# Edits to a minibinder against a DUF2150 domain-containing protein

The target is a DUF2150 domain-containing protein from Euryarchaeota.

Target sequence: MAPRKKKESASAQEEAPMKLFYIFYSQERWDNWINSLREADFEGGDDDDMPEGYQLLNGFNQDICIEVLKIIKLYQNNRFSKEESMNKLIEVEEIIMEQEVGEDMIELIAPMHFQLLVLFASAKKYLEGGYDEDIKALVKKGRSIDEENTEELLAIAAEIGANVINGKSCCGRYIKDSEDMGVFDEWLIQIETMNEAMGTLKNFDEEAGEVS

Starting binder sequence: SGKSKKKFIEFLEEVKENPDKLKEIMDQARELIESNKPSGSSKNILRALLKILEKVQAGDDEIFKEVSDLSDEMHIIFVFYAPLIKVEIKKNQ

Co-folded model of the target and the binder:
Amino acid sequence: MAPRKKKESASAQEEAPMKLFYIFYSQERWDNWINSLREADFEGGDDDDMPEGYQLLNGFNQDICIEVLKIIKLYQNNRFSKEESMNKLIEVEEIIMEQEVGEDMIELIAPMHFQLLVLFASAKKYLEGGYDEDIKALVKKGRSIDEENTEELLAIAAEIGANVINGKSCCGRYIKDSEDMGVFDEWLIQIETMNEAMGTLKNFDEEAGEVS
Amino acid sequence: SGKSKKKFIEFLEEVKENPDKLKEIMDQARELIESNKPSGSSKNILRALLKILEKVQAGDDEIFKEVSDLSDEMHIIFVFYAPLIKVEIKKNQ
Repeated sequence: MAPRKKKESASAQEEAPMKLFYIFYSQERWDNWINSLREADFEGGDDDDMPEGYQLLNGFNQDICIEVLKIIKLYQNNRFSKEESMNKLIEVEEIIMEQEVGEDMIELIAPMHFQLLVLFASAKKYLEGGYDEDIKALVKKGRSIDEENTEELLAIAAEIGANVINGKSCCGRYIKDSEDMGVFDEWLIQIETMNEAMGTLKNFDEEAGEVS
Repeated sequence: SGKSKKKFIEFLEEVKENPDKLKEIMDQARELIESNKPSGSSKNILRALLKILEKVQAGDDEIFKEVSDLSDEMHIIFVFYAPLIKVEIKKNQ
């Protein structure tokens, strides 16, 4: 749907109408996911693989990741300045990460919030710049740090995530298959989700301007 | 933002002034770390929080500066991911 344009908007305020229409993650969107999780079946009863509730939780994580990375895609496409992108990212982080969830939901949501820390840290690191581009070295460095040094691990993981946002691939080959998964490994899983989301968003905003 | 930073620093200031509550929170954290309830990642977050609380208990002059210098995401995780912080905040209200 094309936004309404005035003659002056091209000469006075480029792209301003698009900025006003972008709501990447609303409180209503958050509430809808939370309510769906409250109603979902986490026991699975007699069956088999993954209960419905855990599938929904994975979908929630993916939905958040995609919508947050749209902010970055608009920055990459020169629709947002760095400051505008940072401000939007902080607004979304407040909704997703800083509101209280009920005591009935906190144990379910906490692992997802733990993973999403690297999404927001990576997006901020990407906007700031100045991250090491050697993913292999960063993974080796992160693996050498005690699991209790959470801030240092997050900072390293955020540099890896910034590289993925910038277009490099990670982290499938580095993700462990075993019970030995630690803090850093959980963040590598989220970075892999971010890599997939960047692929999904490859033509985001370009399709709005193209007839294909 | 800084909302989680403010919450976490206020929590630390409150328990600094209430040594019995600080000890109780630290003992609860140790019990959770020893139990089977938290995931390995949650236990590592609780161990990191416990180290901060130990410095507050010890009267470490630099701990509030160290906490203030943490990233927003680290403030978020300590406020949200550590159930003992939320429980003790509610008890002190």

All structures and binding outcomes here are computed rather than measured.

## Helix 5 and its partner, helix 3

Trial 1 makes the edits S41G and M74Q in the starting binder, the initial reference. S41, on helix 3, rests on target F114 and hydrogen-bonds to E186. M74, on helix 5, lies against target T150, E151 and L154. The affinity prediction is a steep decline from the reference. No reliable pose emerges. A polar amide may be a poor substitute for methionine's nonpolar packing, but the pair does not separate the edits.

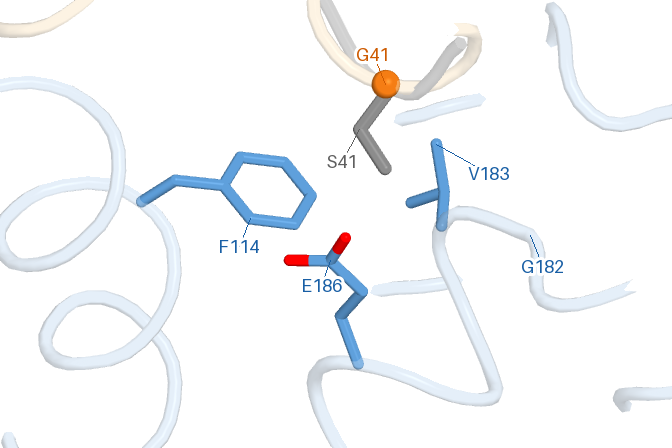
S41G overlaid on the reference pose near target F114, V183 and E186, with the old side chain gray, the new residue orange and the target blue. These views use one predicted model apiece and draw its polar contacts as dashes; the text goes by what most predictions agree on, which may be fewer bonds.

Trial 2 makes F80R on helix 5, where phenylalanine touches target V101, I106, I109, A110 and H113. The thing to know is that this edit strengthens the predicted interaction, and the variant becomes the reference. R80 hydrogen-bonds to the target backbone at M97, E98 and Q99. Arginine's long reach and hydrogen-bond donors probably suit the carbonyls where this target helix ends.

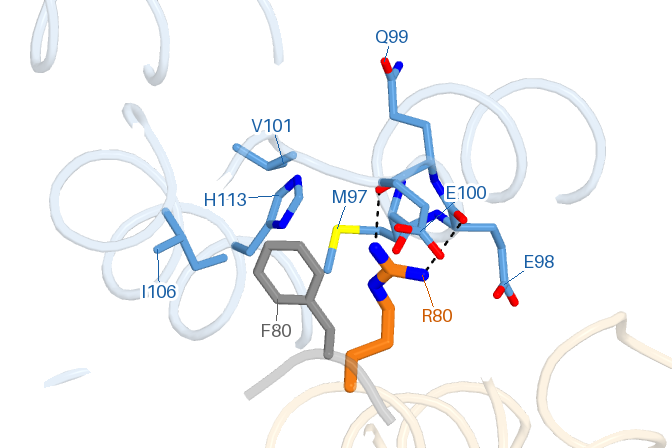
F80R beside target M97, E98, Q99, V101 and H113.

Trial 3 makes M74K alone, replacing the methionine that meets target T150, E151 and L154. Against the reference, the variant loses heavily on predicted affinity. It cannot be placed with confidence. Despite the nearby glutamate, this site appears to favor nonpolar packing over a positive charge.

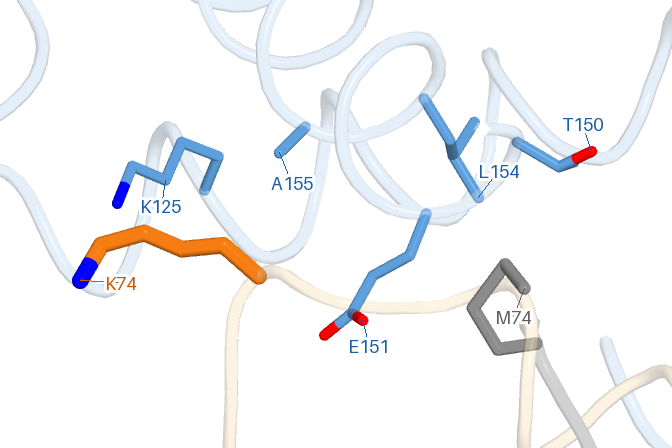
M74K overlaid on the reference pose near target T150, E151 and L154.

Trial 4 makes I76W on helix 5, where isoleucine sits against target E93, M97 and L117. Carrying this edit, the binder is expected to be severely impaired in binding relative to the reference. Its bound arrangement is uncertain, and tryptophan may simply be too large for the space.

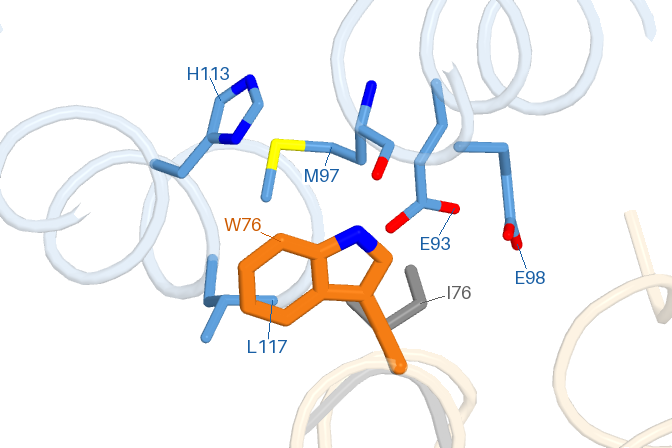
I76W overlaid on the reference pose near target E93, M97 and L117.

Trial 5 combines R80K with Q93E. Binder R80 bonds to the target backbone from M97 to Q99, while the terminal Q93 has no lasting contact. Following these edits, the binder is predicted to bind more weakly than the reference. K80 keeps the bonds to target M97 and Q99 and touches H113, but loses E98. Position 93 stays disengaged, so lysine's more limited hydrogen bonding is a plausible cause, though it is not tested alone.

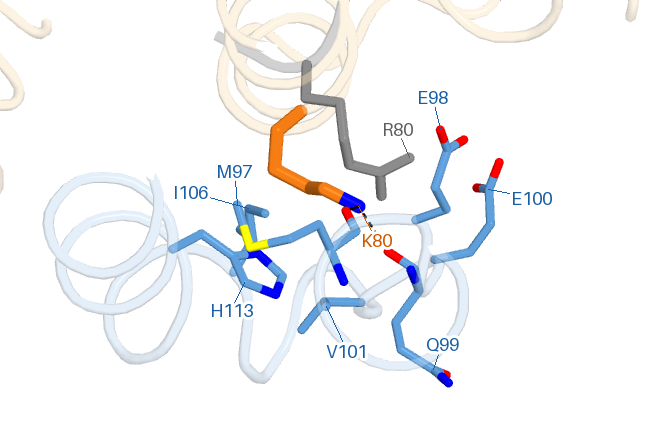
R80K beside target M97, E98, Q99 and H113.

Trial 6 pairs I77F with Y81H on helix 5. I77 touches target L117, while Y81 rests on target A110 and H113 and hydrogen-bonds to the latter. The affinity forecast is a large decline from the reference. No trustworthy pose results. Crowding by phenylalanine or poorer packing by the smaller histidine could be responsible.

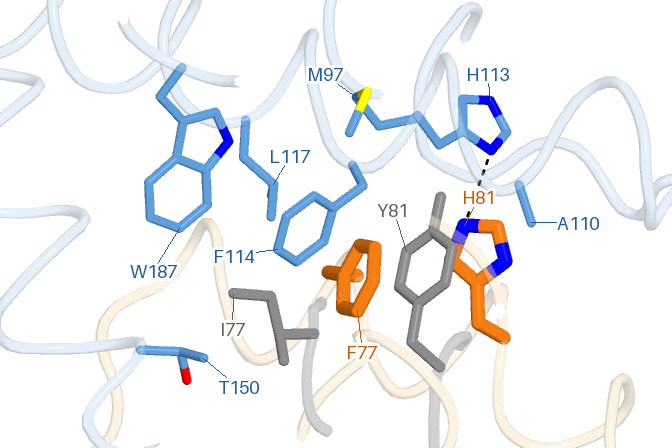
I77F and Y81H near target A110, H113, F114 and L117.

## Helix 3 and the interface rim

Trial 7 combines S41G with P83E. In the reference, S41 only grazes target V183 and E186, and P83, in helix 5, has no steady contact. What matters here is that the pair greatly strengthens the predicted interaction, so both edits join F80R in the reference.

G41 makes a backbone hydrogen bond to target E186, while E83 just brushes target I106. Binder S71, I77 and R80 gain contacts with target E151, H113 and V101, respectively. Proline disrupts helices, so its removal may seat helix 5 better, and glycine may let helix 3 approach more closely. Neither edit can take sole credit.

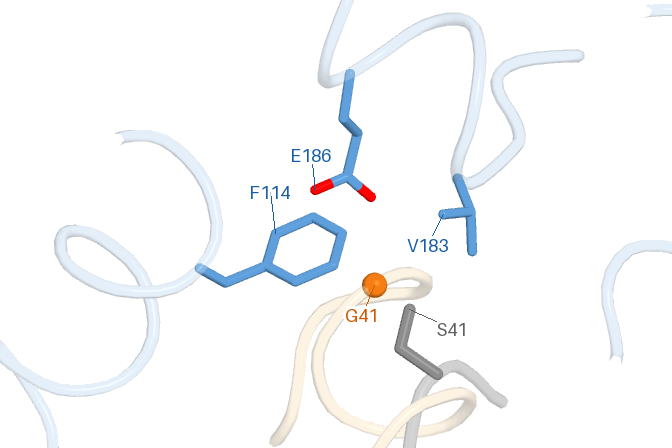
S41G beside target F114, V183 and E186.

Trial 8 makes N44R and I45Y on helix 3. N44 bonds to the backbone of target E147 and touches V183, while I45 leans on target F114. Against the reference, this variant loses by a wide margin on computed affinity. R44 forms a salt bridge with target E147, and Y45 contacts target F114 and T150. Elsewhere, contacts come and go, with binder E73 and I76 losing some packing. The larger side chains may shift the fit, but the contacts do not clearly explain the loss.

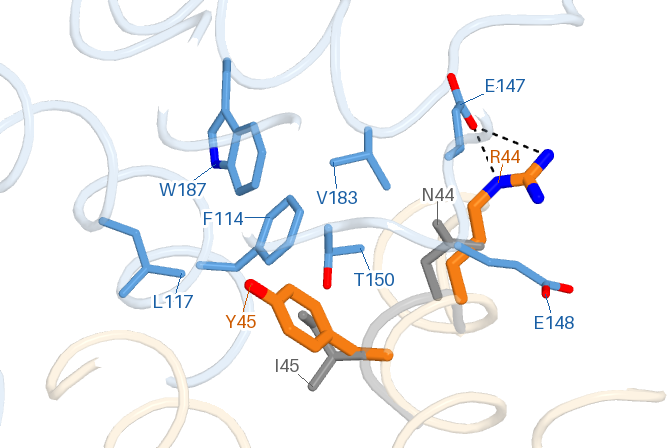
N44R and I45Y near target F114, E147, T150 and V183.

Trial 9 makes G41V and N44Y, replacing residues that hydrogen-bond to target E186 and E147. With these edits, the binder is essentially unchanged from the reference in predicted binding, and neither is kept. V41 skims target P111, and Y44 lies against target E147 and V183. New packing may offset the lost hydrogen bonds.

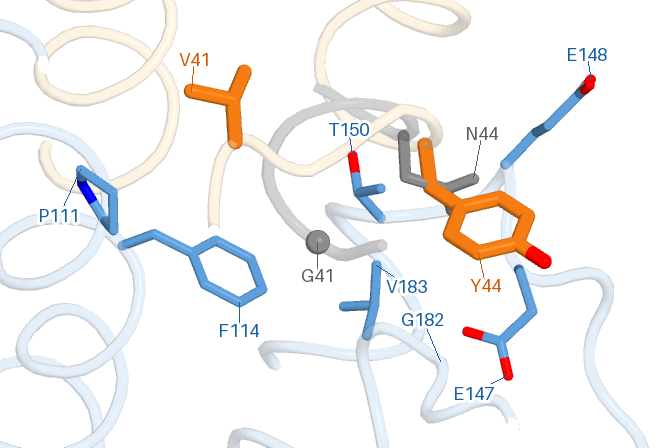
G41V and N44Y near target P111, E147 and V183.

Trial 10 pairs D69Y on helix 4 with K91L on helix 5. D69 scarcely reaches target E151, while K91 forms a salt bridge with target E107. Following these edits, the binder is expected to bind about as strongly as before, and the reference stands. Both new residues touch those same partners only lightly, suggesting that this salt bridge contributes little.

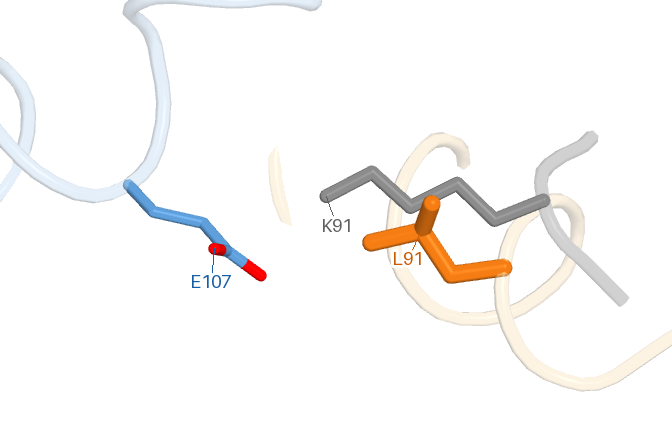
K91L beside target E107.

Trial 11 makes S42E on helix 3 and L84Y on helix 5. S42 grazes target P111, and L84 contacts target I106 and E107. The affinity prediction is an improvement over the reference, and both edits are carried forward. E42 packs against target P111 and F114, while Y84 stays on target E107. Binder S39 and N44 gain hydrogen bonds to target E186 and the V183 backbone, respectively. Glutamate's longer side chain may cover surface that serine cannot, though either edit could supply the gain.

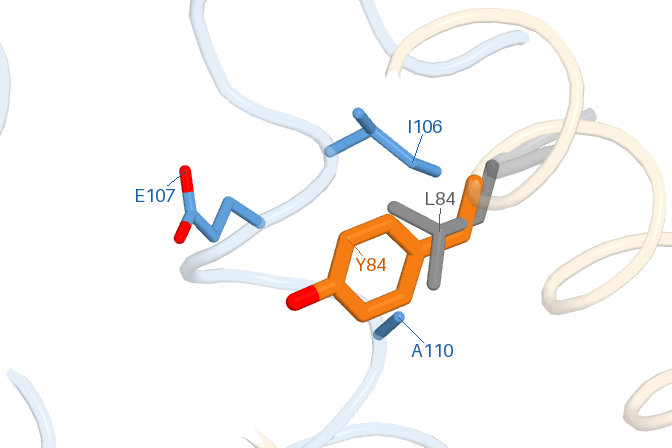
L84Y near target I106, E107 and A110.

## Helix 1 and the charged contacts

Trial 12 makes K3N on helix 1, where lysine lies against target E98. The point to note is that the edit leaves the predicted interaction much as it was, so it is not kept. N3 hardly reaches target E98, and binder S1 picks up target E94. The lysine's contact seems dispensable.

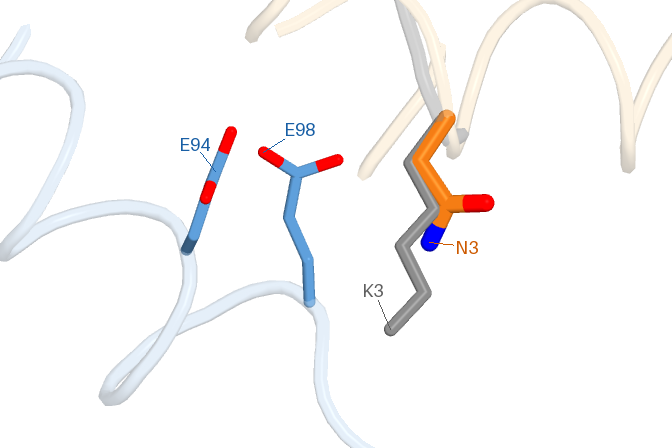
K3N near target E94 and E98.

Trial 13 makes R47K and K51T on helix 3. R47 only brushes target E148, with which K51 forms a salt bridge. Against the reference, the variant roughly ties on predicted affinity and is set aside. K47 now rests on target E148, while T51 barely meets it. Either the bridge is worth little or the new packing compensates.

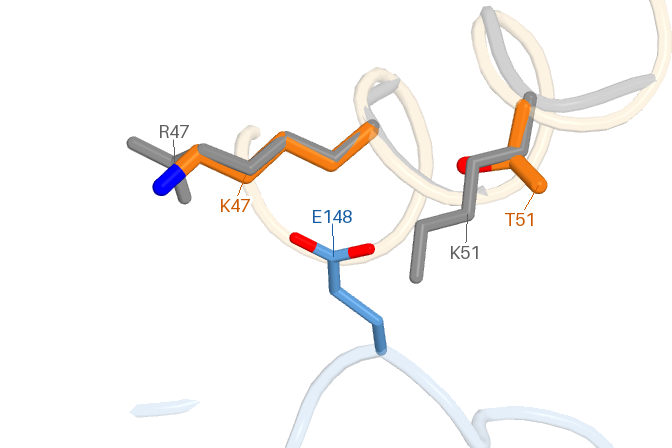
R47K and K51T beside target E148.

Trial 14 pairs K3L with K91R, replacing lysines that touch target E98 and bridge to target E107, respectively. Carrying both, the binder is about level with the reference in modelled binding, and neither is retained. L3 and R91 preserve those contacts, and R91 adds a hydrogen bond to the backbone of target E103. Competition from water may limit that bond's value.

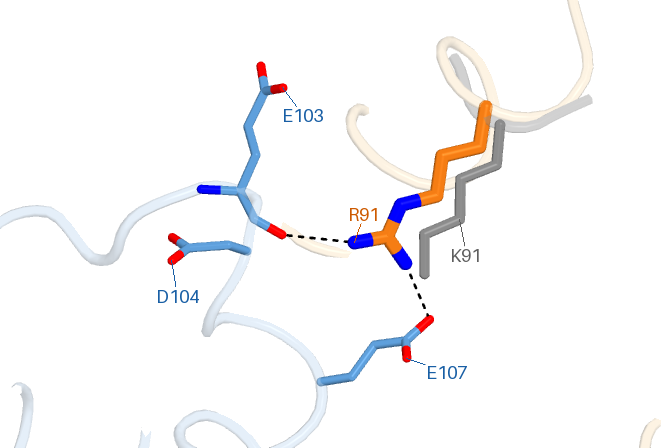
K91R near target E103, D104 and E107.

Trial 15 combines K3I with E83D. K3 rests on target E98, and E83 lightly touches target I106. Following these edits, the binder is predicted to bind far more weakly than the reference. It adopts a different pose, with I3 out of steady contact and D83 near the like-charged target E148. Aspartate favors helices less than glutamate does and may unsettle helix 5, although K3I could also contribute.

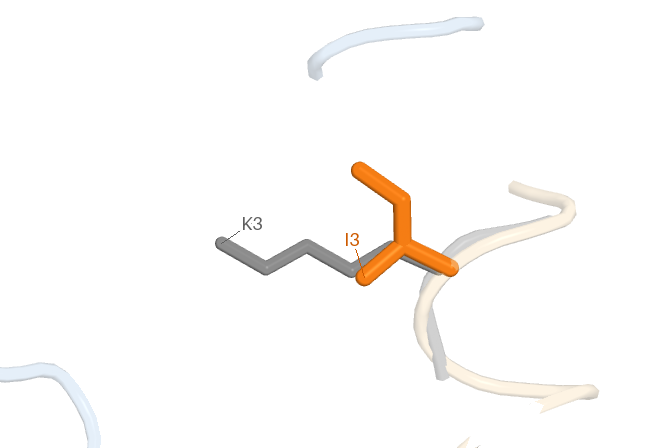
K3I with the reference binder overlaid on the new pose, where no target residue is close enough to draw.

Trial 16 makes D72F on helix 5, where aspartate forms a salt bridge with target K124. The computed affinity shows a sharp decline from the reference. The pose changes, placing F72 against target M181. Phenylalanine cannot pair with a positive charge as aspartate does, so the lost bridge may have helped orient the binder.

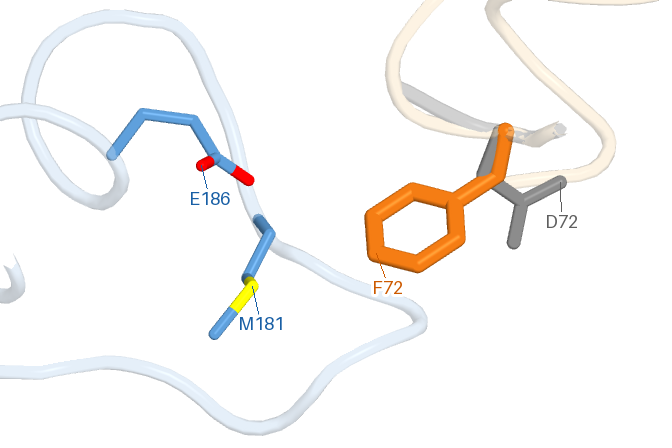
D72F near target M181 and E186, with the reference binder overlaid on the new pose.

## The whole interface

The best design is the trial 11 variant, carrying S41G, S42E, F80R, P83E and L84Y. It is predicted to bind far better than the starting binder, with a confidently modelled interface.

Final binder sequence: SGKSKKKFIEFLEEVKENPDKLKEIMDQARELIESNKPSGGEKNILRALLKILEKVQAGDDEIFKEVSDLSDEMHIIFVRYAEYIKVEIKKNQ

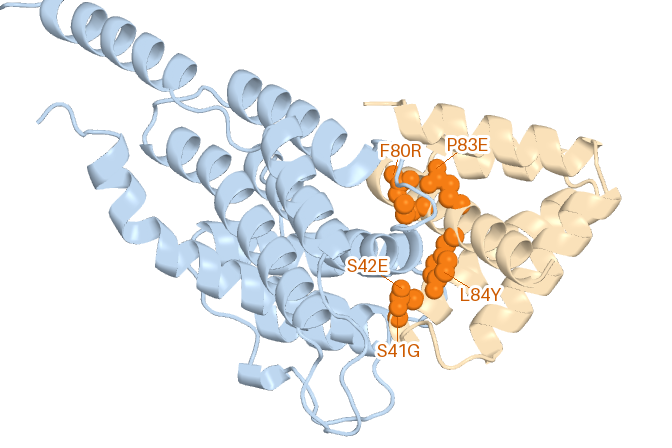
The final complex, with the target pale blue, the binder pale orange and side chains that differ from the start as orange spheres.

The predictions favor an interface carried by binder helix 5. It needs moderately sized nonpolar side chains: M74 against target T150 and E151, I76 against target M97, and I77 against target F114 and L117. Arginine is the preferred residue tried at binder position 80, where it bonds to the target backbone, and acidic D72 and E73 pair with target K124. Helix-friendly E83 and aromatic Y84 belong to favored pairs, as do small G41 and longer E42 on helix 3, which face target E186 and F114, respectively.

Binder positions 3, 47, 51, 69 and 91 tolerate some change without predicted gain. The predictions argue against lysine at 74, tryptophan at 76 and phenylalanine at 72. Less certainly, because the edits come in pairs, they also disfavor glutamine at 74, aspartate at 83, I77F with Y81H, and enlarging positions 44 and 45 together.